# Minibinder contacts with a JAB domain helix and its flanking loops

This site on a JAB domain-containing protein from Pseudomonadota posed a mixed chemical problem. A binder had to cover a helix on which small alanines lay among bulkier side chains, while also accommodating the charged and polar groups in and around it.

Target sequence: MQFMSSWATEDRRVLLNFSDDVLETFRQYIQSEDFESEAGGILLGTIHGNNMLITATTIPTVWDKRSRYFFERLPFGHDAIALAHWMASQGTVRYLGEWHTHPEDYPNPSGLDRSEWNHLSLKRQDKRPMLAVIVGRKNLYVNLVPGSGPGLVMIPVK

Starting minibinder, 80 residues: MRQVAKAKVDKSDRPVTVYAKKSDDGKEPQGIIELPLEMLKNLDDFLRTLVESLESLGIKILDVEVEIEDNIYIKILVEN

The two are predicted to dock like this:
Amino acid sequence: MQFMSSWATEDRRVLLNFSDDVLETFRQYIQSEDFESEAGGILLGTIHGNNMLITATTIPTVWDKRSRYFFERLPFGHDAIALAHWMASQGTVRYLGEWHTHPEDYPNPSGLDRSEWNHLSLKRQDKRPMLAVIVGRKNLYVNLVPGSGPGLVMIPVK
Amino acid sequence: MRQVAKAKVDKSDRPVTVYAKKSDDGKEPQGIIELPLEMLKNLDDFLRTLVESLESLGIKILDVEVEIEDNIYIKILVEN
Repeated sequence: MQFMSSWATEDRRVLLNFSDDVLETFRQYIQSEDFESEAGGILLGTIHGNNMLITATTIPTVWDKRSRYFFERLPFGHDAIALAHWMASQGTVRYLGEWHTHPEDYPNPSGLDRSEWNHLSLKRQDKRPMLAVIVGRKNLYVNLVPGSGPGLVMIPVK
Repeated sequence: MRQVAKAKVDKSDRPVTVYAKKSDDGKEPQGIIELPLEMLKNLDDFLRTLVESLESLGIKILDVEVEIEDNIYIKILVEN
């Protein structure tokens, strides 16, 4: 298995699981080479207390800005998909965060990534922390980004 | 008509409001989606994506009406 499905904050107070379908999407969009375009989308799922199940994603649209080192998601297509999931699930499946790729085996966020995450997390109406995922060639970087304060890097668990 | 949800994608600057009303004749539930007027230039793409996504999730859409006033109102009738 290339990517771990279960993750937690260091104190184990927040648990996270990615469904197999979501992990398959991440694998399909791995940015293998620097010349390939960066991919990304939003993460959809359910909240159970402090814990999250990620059950669906969106994938890049033709309207998104993409380059080898940058992905900027333009919202209206992704918003429509999120709304459809929310409606079809009677309000249980919702936006939980975003994902994008790096052409690195073990990815780390850029200054631009951190700036975008802070921007997005501040705009959240529910004031919940935003899940931010970077998909590398061999691993995920998983961050829980609050509207204020530092992010909490999550670690894989068994 | 009662507001049963406000469907806002938390990362978006454009709130979407969903209103549900009970069918008077026992027909399927309806939803009214309210979009800000600046979405007008993207309306066709938004609608297509929304309808396709709902259908892929097993929702059968019976009718869609759009009214453009101060905001954009999308009324969706679905099969239960």

All structures and outcomes here were computed predictions, presumably reasonable but never measured.

At the start, the binder's first helix lay along the target helix from Phe76 to Ala88, and its first strand ran past target Trp86 toward Arg124. Each trial made one edit to the template, meaning the best design at that point.

## The binder helix and first strand

In trial 1, the predicted interaction between the target and the S53Q variant suffered. Ser53, on the binder helix, had only grazed target Ile81 and Ala84. The glutamine variant could not be placed reliably, so its contacts offered no explanation, and serine stayed.

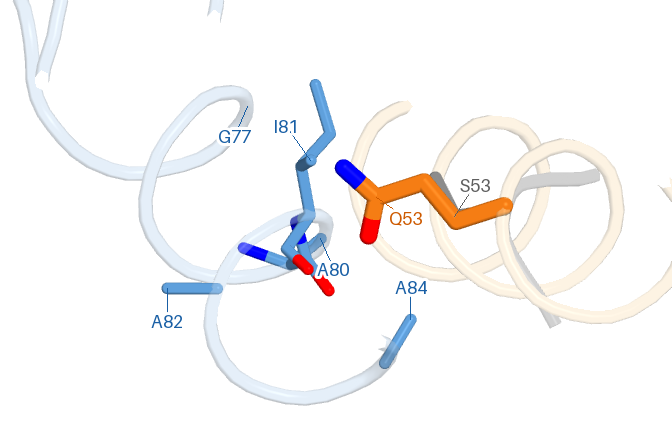
S53Q laid onto the template's pose near target Ile81 and Ala84, with the old side chain gray, the new one orange and target residues blue. Only one of the repeated predictions is pictured each time, with dashes for its possible hydrogen bonds; only those that persist from model to model count as bonds in the text.

In trial 2, D10E left predicted binding essentially unchanged. Asp10, on the binder's first strand, had packed against target Tyr95 and formed a salt bridge with Arg124, close to the like charge of Asp126. Glutamate kept Tyr95 but traded the bridge for a backbone hydrogen bond to target Asp79, another acidic neighbor. Gains and losses may have balanced, and the template kept aspartate.

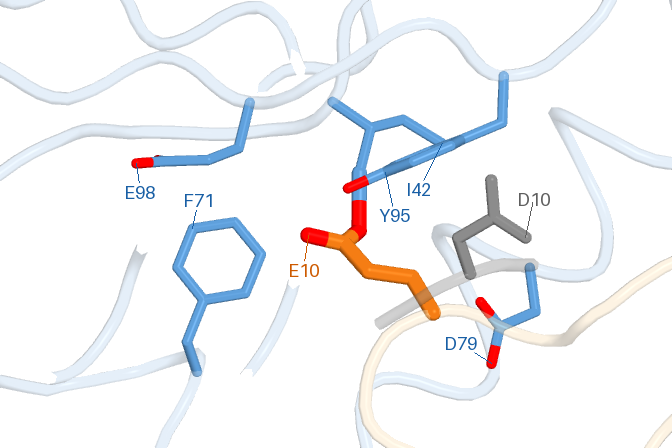
D10E near target Asp79 and Tyr95, with the old binder laid onto the new pose.

After L54Y in trial 3, the binder was expected to hold the target more loosely than the template did. Leu54 on the binder helix had rested against target Ala84 and Met87. Tyrosine gave no dependable pose, perhaps because its rigid, polar-tipped ring fitted this nonpolar patch poorly. Leucine was retained.

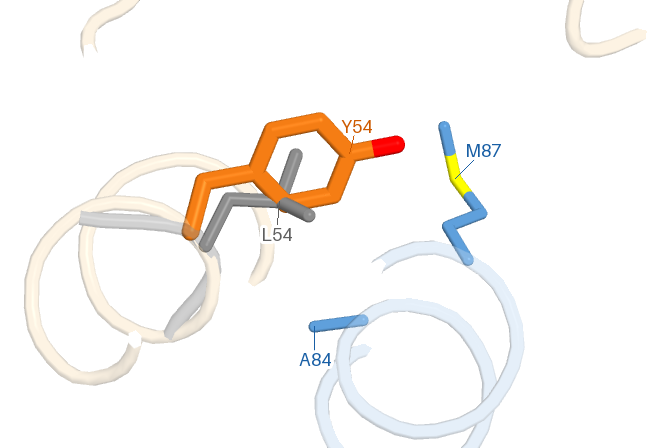
L54Y laid onto the template's pose beside target Ala84 and Met87.

With S53Y in trial 4, the computed verdict was a large impairment, and the edit was dropped. The variant's placement was uncertain, but an aromatic ring plausibly needed more room than serine had occupied beside target Ile81 and Ala84.

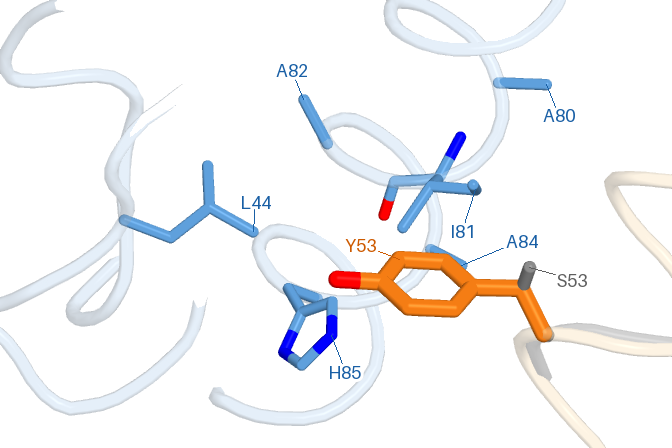
S53Y laid onto the template's pose near target Ile81, Ala84 and His85.

The modelled interaction also suffered with S53V in trial 5. Valine offered more nonpolar surface to target Ile81 and Ala84, yet no trustworthy pose emerged. Its branching next to the backbone, often unfavorable in helices, may have contributed. The starting design remained the template.

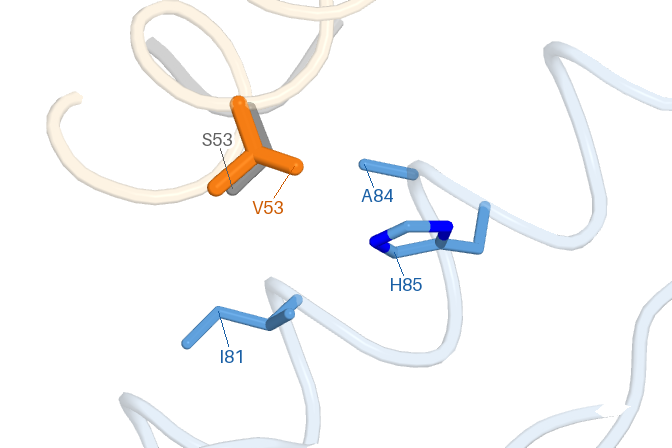
S53V beside target Ile81, Ala84 and His85.

## The binder's third strand

In trial 6, G31Y greatly strengthened predicted binding. Binder Gly31 had made no steady contact, whereas tyrosine packed against target Trp86 and Met87 and hydrogen-bonded to the Met87 backbone. The pose shifted, with binder Val18 replacing Val16 against target Leu83 and binder Lys8 leaving target Gln125. The ring probably covered exposed nonpolar surface while the hydrogen bond oriented it. G31Y entered the template.

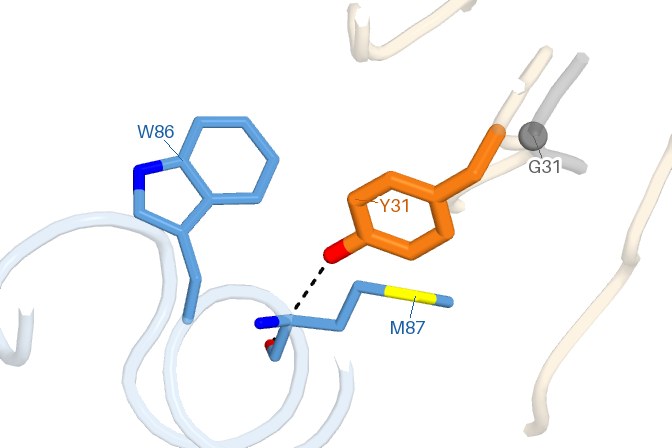
G31Y with target Trp86 and Met87.

After P29I in trial 7, the binder was predicted to grip more tightly than the template. Binder Pro29 had lacked a lasting partner, while isoleucine reached target Gln90. The pose moved again, and binder Asn80 gained a hydrogen bond to the same glutamine. Removing proline may also have regularized the strand. The edit was carried forward.

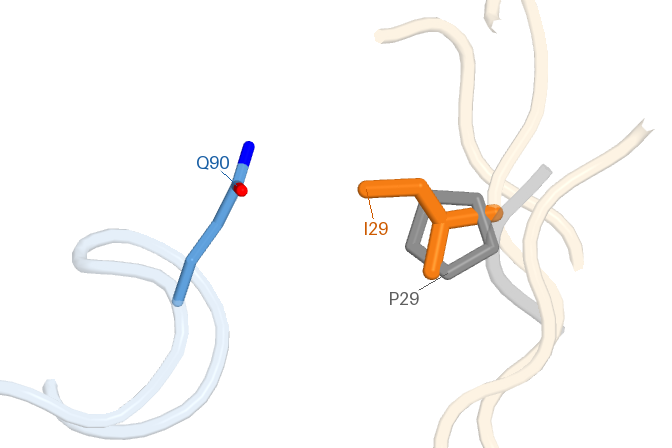
P29I beside target Gln90.

## Along the target helix

For L50V in trial 8, the predicted verdict was severe impairment. Leu50 on the binder helix had packed against target Leu83 and Ala84, but valine met Ala80 instead. Binder Phe46 also lost target Asp79, and binder Thr49 lost target Gly77. Valine was apparently too short to fill the space between the helices, and leucine stayed.

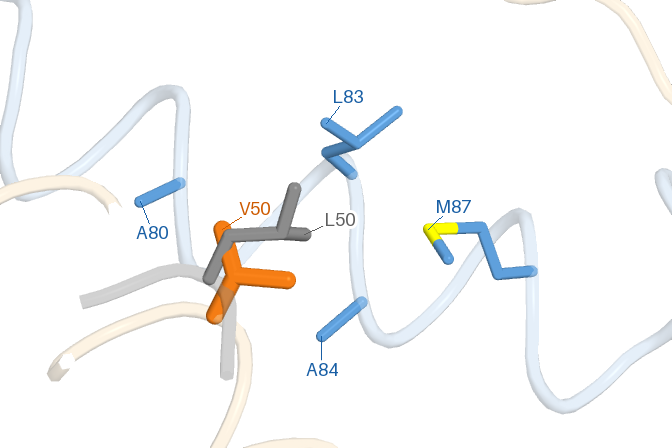
L50V among target Ala80, Leu83, Ala84 and Met87.

In trial 9, the computed interaction with the L57G variant suffered badly. Binder Leu57 had covered target Ala84, His85 and Ala88, and without it no reliable pose was found. Glycine removed that packing surface and may have loosened the binder helix as well. It was not kept.

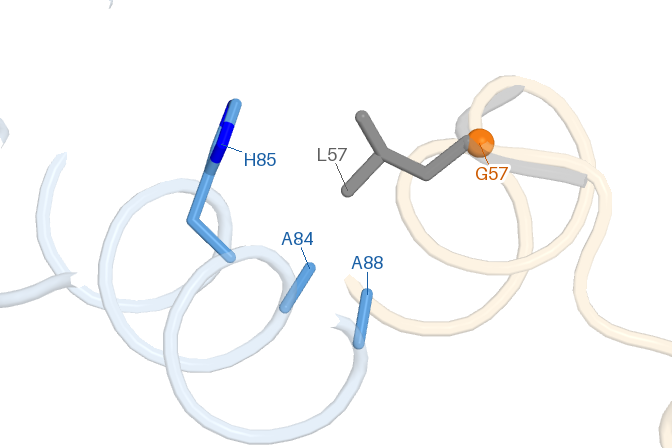
L57G laid onto the template's pose near target Ala84, His85 and Ala88.

K22H, in trial 10, left expected binding about where it had been. On the binder's second strand, both lysine and histidine merely brushed target Gln90, so there was presumably little to gain or lose. The template was unchanged.

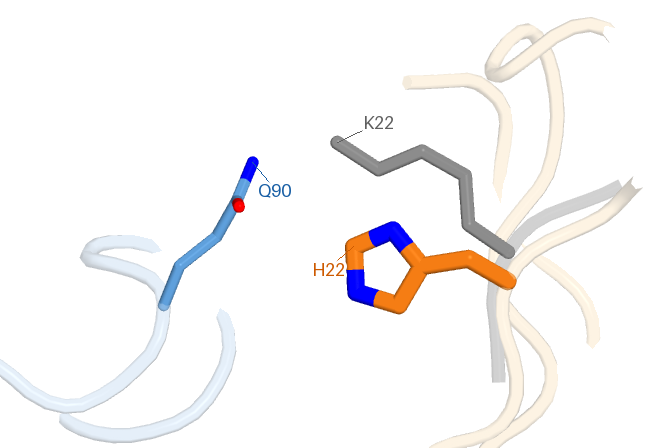
K22H near target Gln90.

After F46I in trial 11, the modelled hold was far looser than the template's. Phe46 on the binder helix had spanned target Phe76, Asp79, Ala80 and Leu83. Isoleucine retained only Phe76 in a shifted pose, suggesting that a compact, branched side chain could not replace the broad ring. Phenylalanine remained.

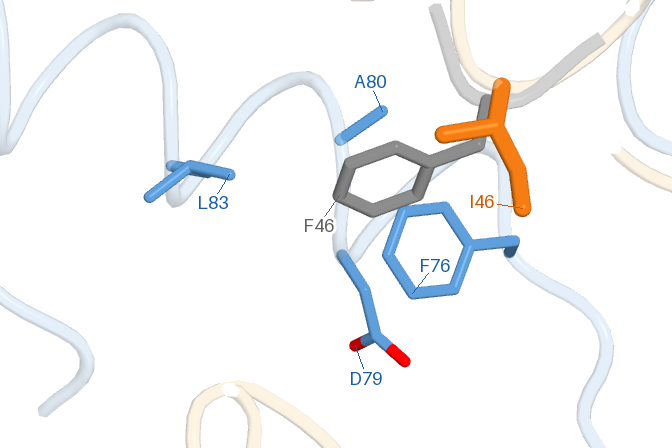
F46I with target Phe76, Asp79, Ala80 and Leu83.

## The end of the first strand and its loop

With D10L in trial 12, the computed verdict was no appreciable change. By then, binder Asp10 formed salt bridges with target Arg94 and Arg124 and a hydrogen bond to the Gln125 backbone. Leucine instead lay against target Leu120 in a shifted pose, and binder Ala7 lost target Trp86. New packing and relief from the nearby charge of target Asp126 may have offset the losses. Aspartate was kept.

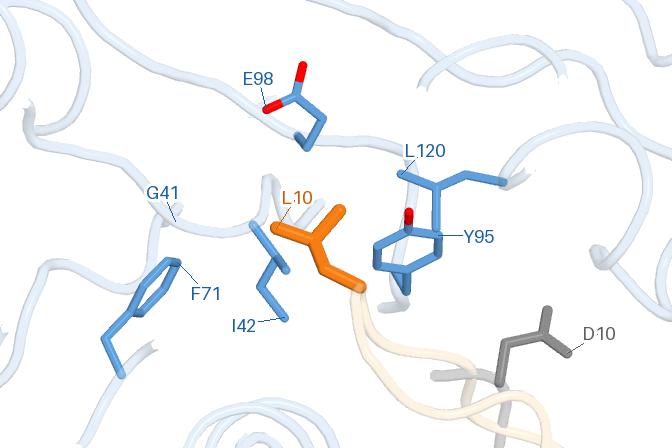
D10L near target Tyr95 and Leu120, with the old binder laid onto the new pose.

In trial 13, the predicted interaction with the K11L variant benefited greatly. Lys11, in the binder loop, had touched target Ile42, Asp79 and Tyr95, while leucine kept only Asp79. Nearby, binder Lys8 gained packing against target Gln125, as did binder Asp10 against Arg124 and Gln125. However, binder Asp13, Ile29 and Phe46 lost contacts with target Lys123, Gln90 and Asp79, respectively. This mixed exchange did not readily explain so large a gain, although leucine may have avoided the cost of partly burying a charge. K11L joined the template.

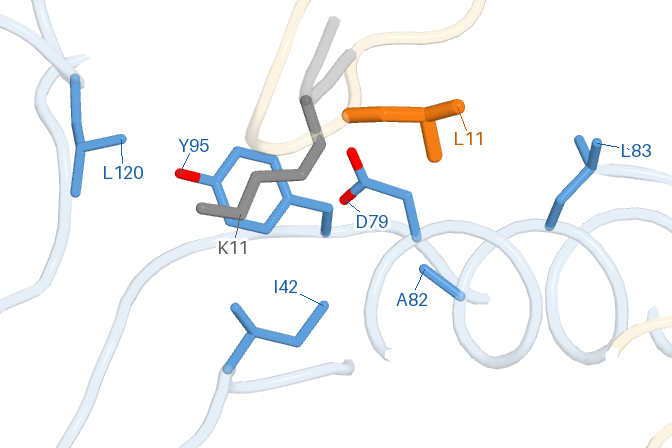
K11L among target Ile42, Asp79 and Tyr95.

L11Y, in trial 14, sharply weakened predicted binding. Tyrosine kept target Asp79 and added Ala82, and some contacts were gained elsewhere, including a salt bridge from binder Asp13 to target Lys123. Yet binder Asp10 lost its bridge and packing with target Arg124, and binder Ser12 lost its hydrogen bond to target Arg73. The larger ring probably disturbed this polar network, and leucine stayed.

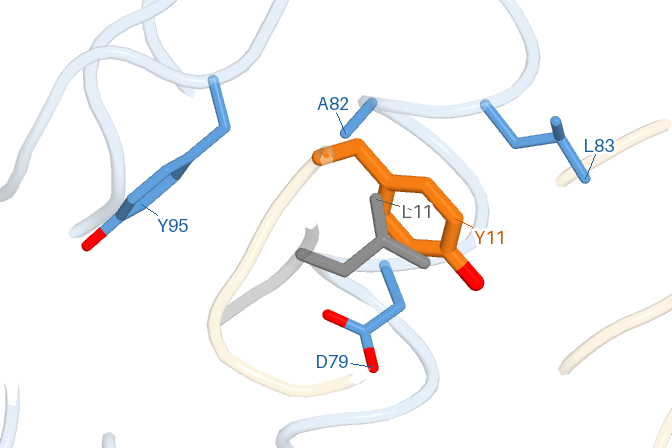
L11Y beside target Asp79, Ala82, Leu83 and Tyr95.

## The helix-to-helix face

After S53M in trial 15, the binder was expected to hold on about as tightly as the template. Binder Ser53 now packed against target Ile81, and methionine extended this to Ala84 and His85 without evident benefit. Its flexible, nonpolar chain may have fitted more easily than the earlier replacements, though those were tried on a different template. Serine was retained.

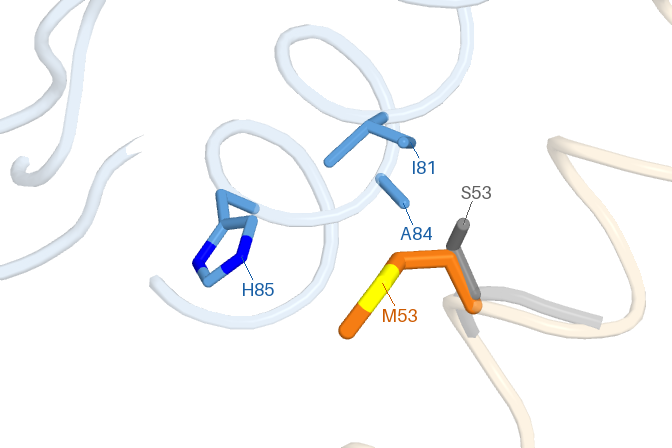
S53M with target Ile81, Ala84 and His85.

For L54Q in trial 16, the modelled verdict was major impairment. Leucine's packing against target Ala84 and Met87 gave way to an uncertain pose. As with tyrosine, a polar group seemed ill suited to this patch, and the edit was discarded.

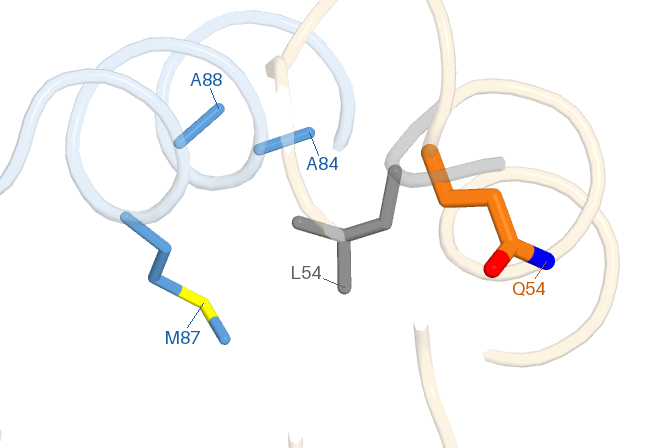
L54Q laid onto the template's pose near target Ala84, Met87 and Ala88.

In trial 17, the predicted interaction with the D45G variant was largely unaffected. Binder Asp45 had leaned on target Trp63 and Phe76, which glycine scarcely reached, and binder Ile76 lost target Met87. A carboxylate against aromatic rings had presumably contributed little. The template stayed as it was.

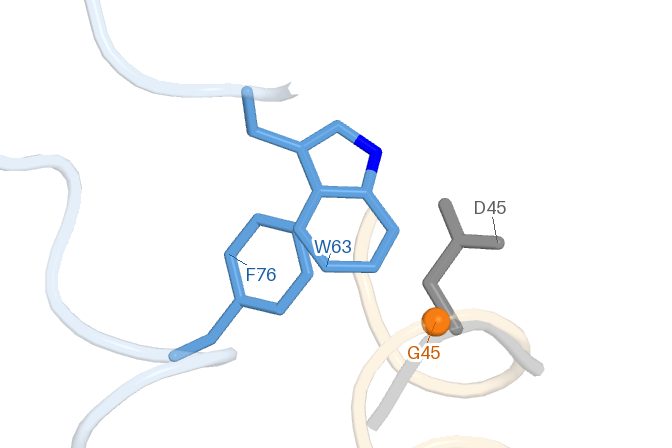
D45G beside target Trp63 and Phe76.

L57M, in trial 18, greatly weakened computed binding and was set aside. Methionine met the same target residues as leucine, Ala84, His85 and Ala88, so local contacts did not explain the result. Elsewhere, binder Ile76 lost target Met87 and binder Asn80 lost its hydrogen bond to target Gln90, possibly reflecting a subtly altered fit.

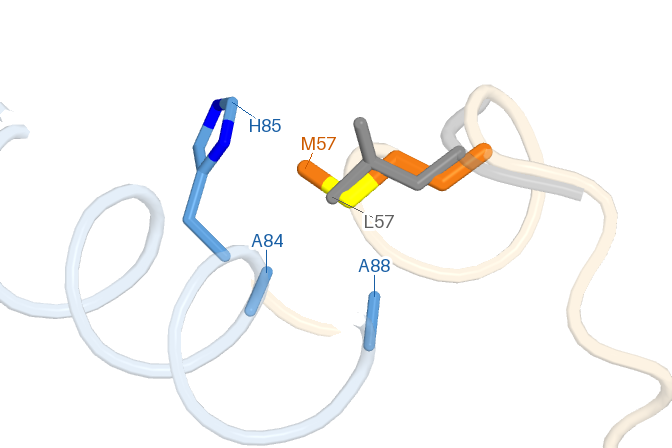
L57M with target Ala84, His85 and Ala88.

After L50K in trial 19, the predicted hold was much looser than the template's. Leucine had sat against target Leu83 and Ala84, whereas lysine lay on target Trp86 in a different binding pose. The nonpolar seam probably could not accommodate a charge, and the edit was not kept.

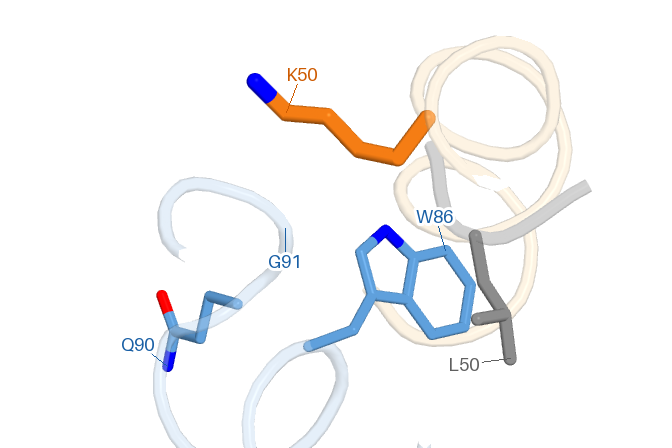
L50K near target Trp86 and Gln90, with the old binder laid onto the new pose.

## The whole interface

The best design was G31Y+P29I+K11L, predicted to bind far better than the start.

Final sequence: MRQVAKAKVDLSDRPVTVYAKKSDDGKEIQYIIELPLEMLKNLDDFLRTLVESLESLGIKILDVEVEIEDNIYIKILVEN

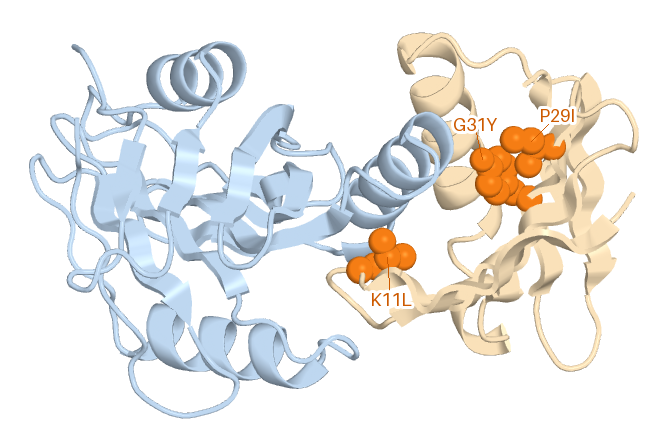
The final complex, with the target pale blue, the binder pale orange and the side chains of G31Y+P29I+K11L as orange spheres.

The predictions favored a closely fitted nonpolar face against the target helix. Binder Phe46 supplied a broad ring over target Phe76 and Ala80, while binder Leu50, Leu54 and Leu57 covered the stretch from target Leu83 to Ala88. Every replacement tried at these positions lowered predicted binding, even the conservative ones.

Around that core, they favored tyrosine at binder position 31 for packing and a backbone hydrogen bond at target Met87, and leucine over lysine or tyrosine at position 11. Isoleucine was preferred to proline at position 29, although its contact with target Gln90 did not persist. Binder positions 10, 22 and 45 tolerated the edits tried, and position 53 accepted methionine but gained nothing over serine.

The changes to avoid, by these predictions, were shortening or reshaping the core side chains, placing polar or charged groups among them, and putting an aromatic ring at binder position 11 or 53.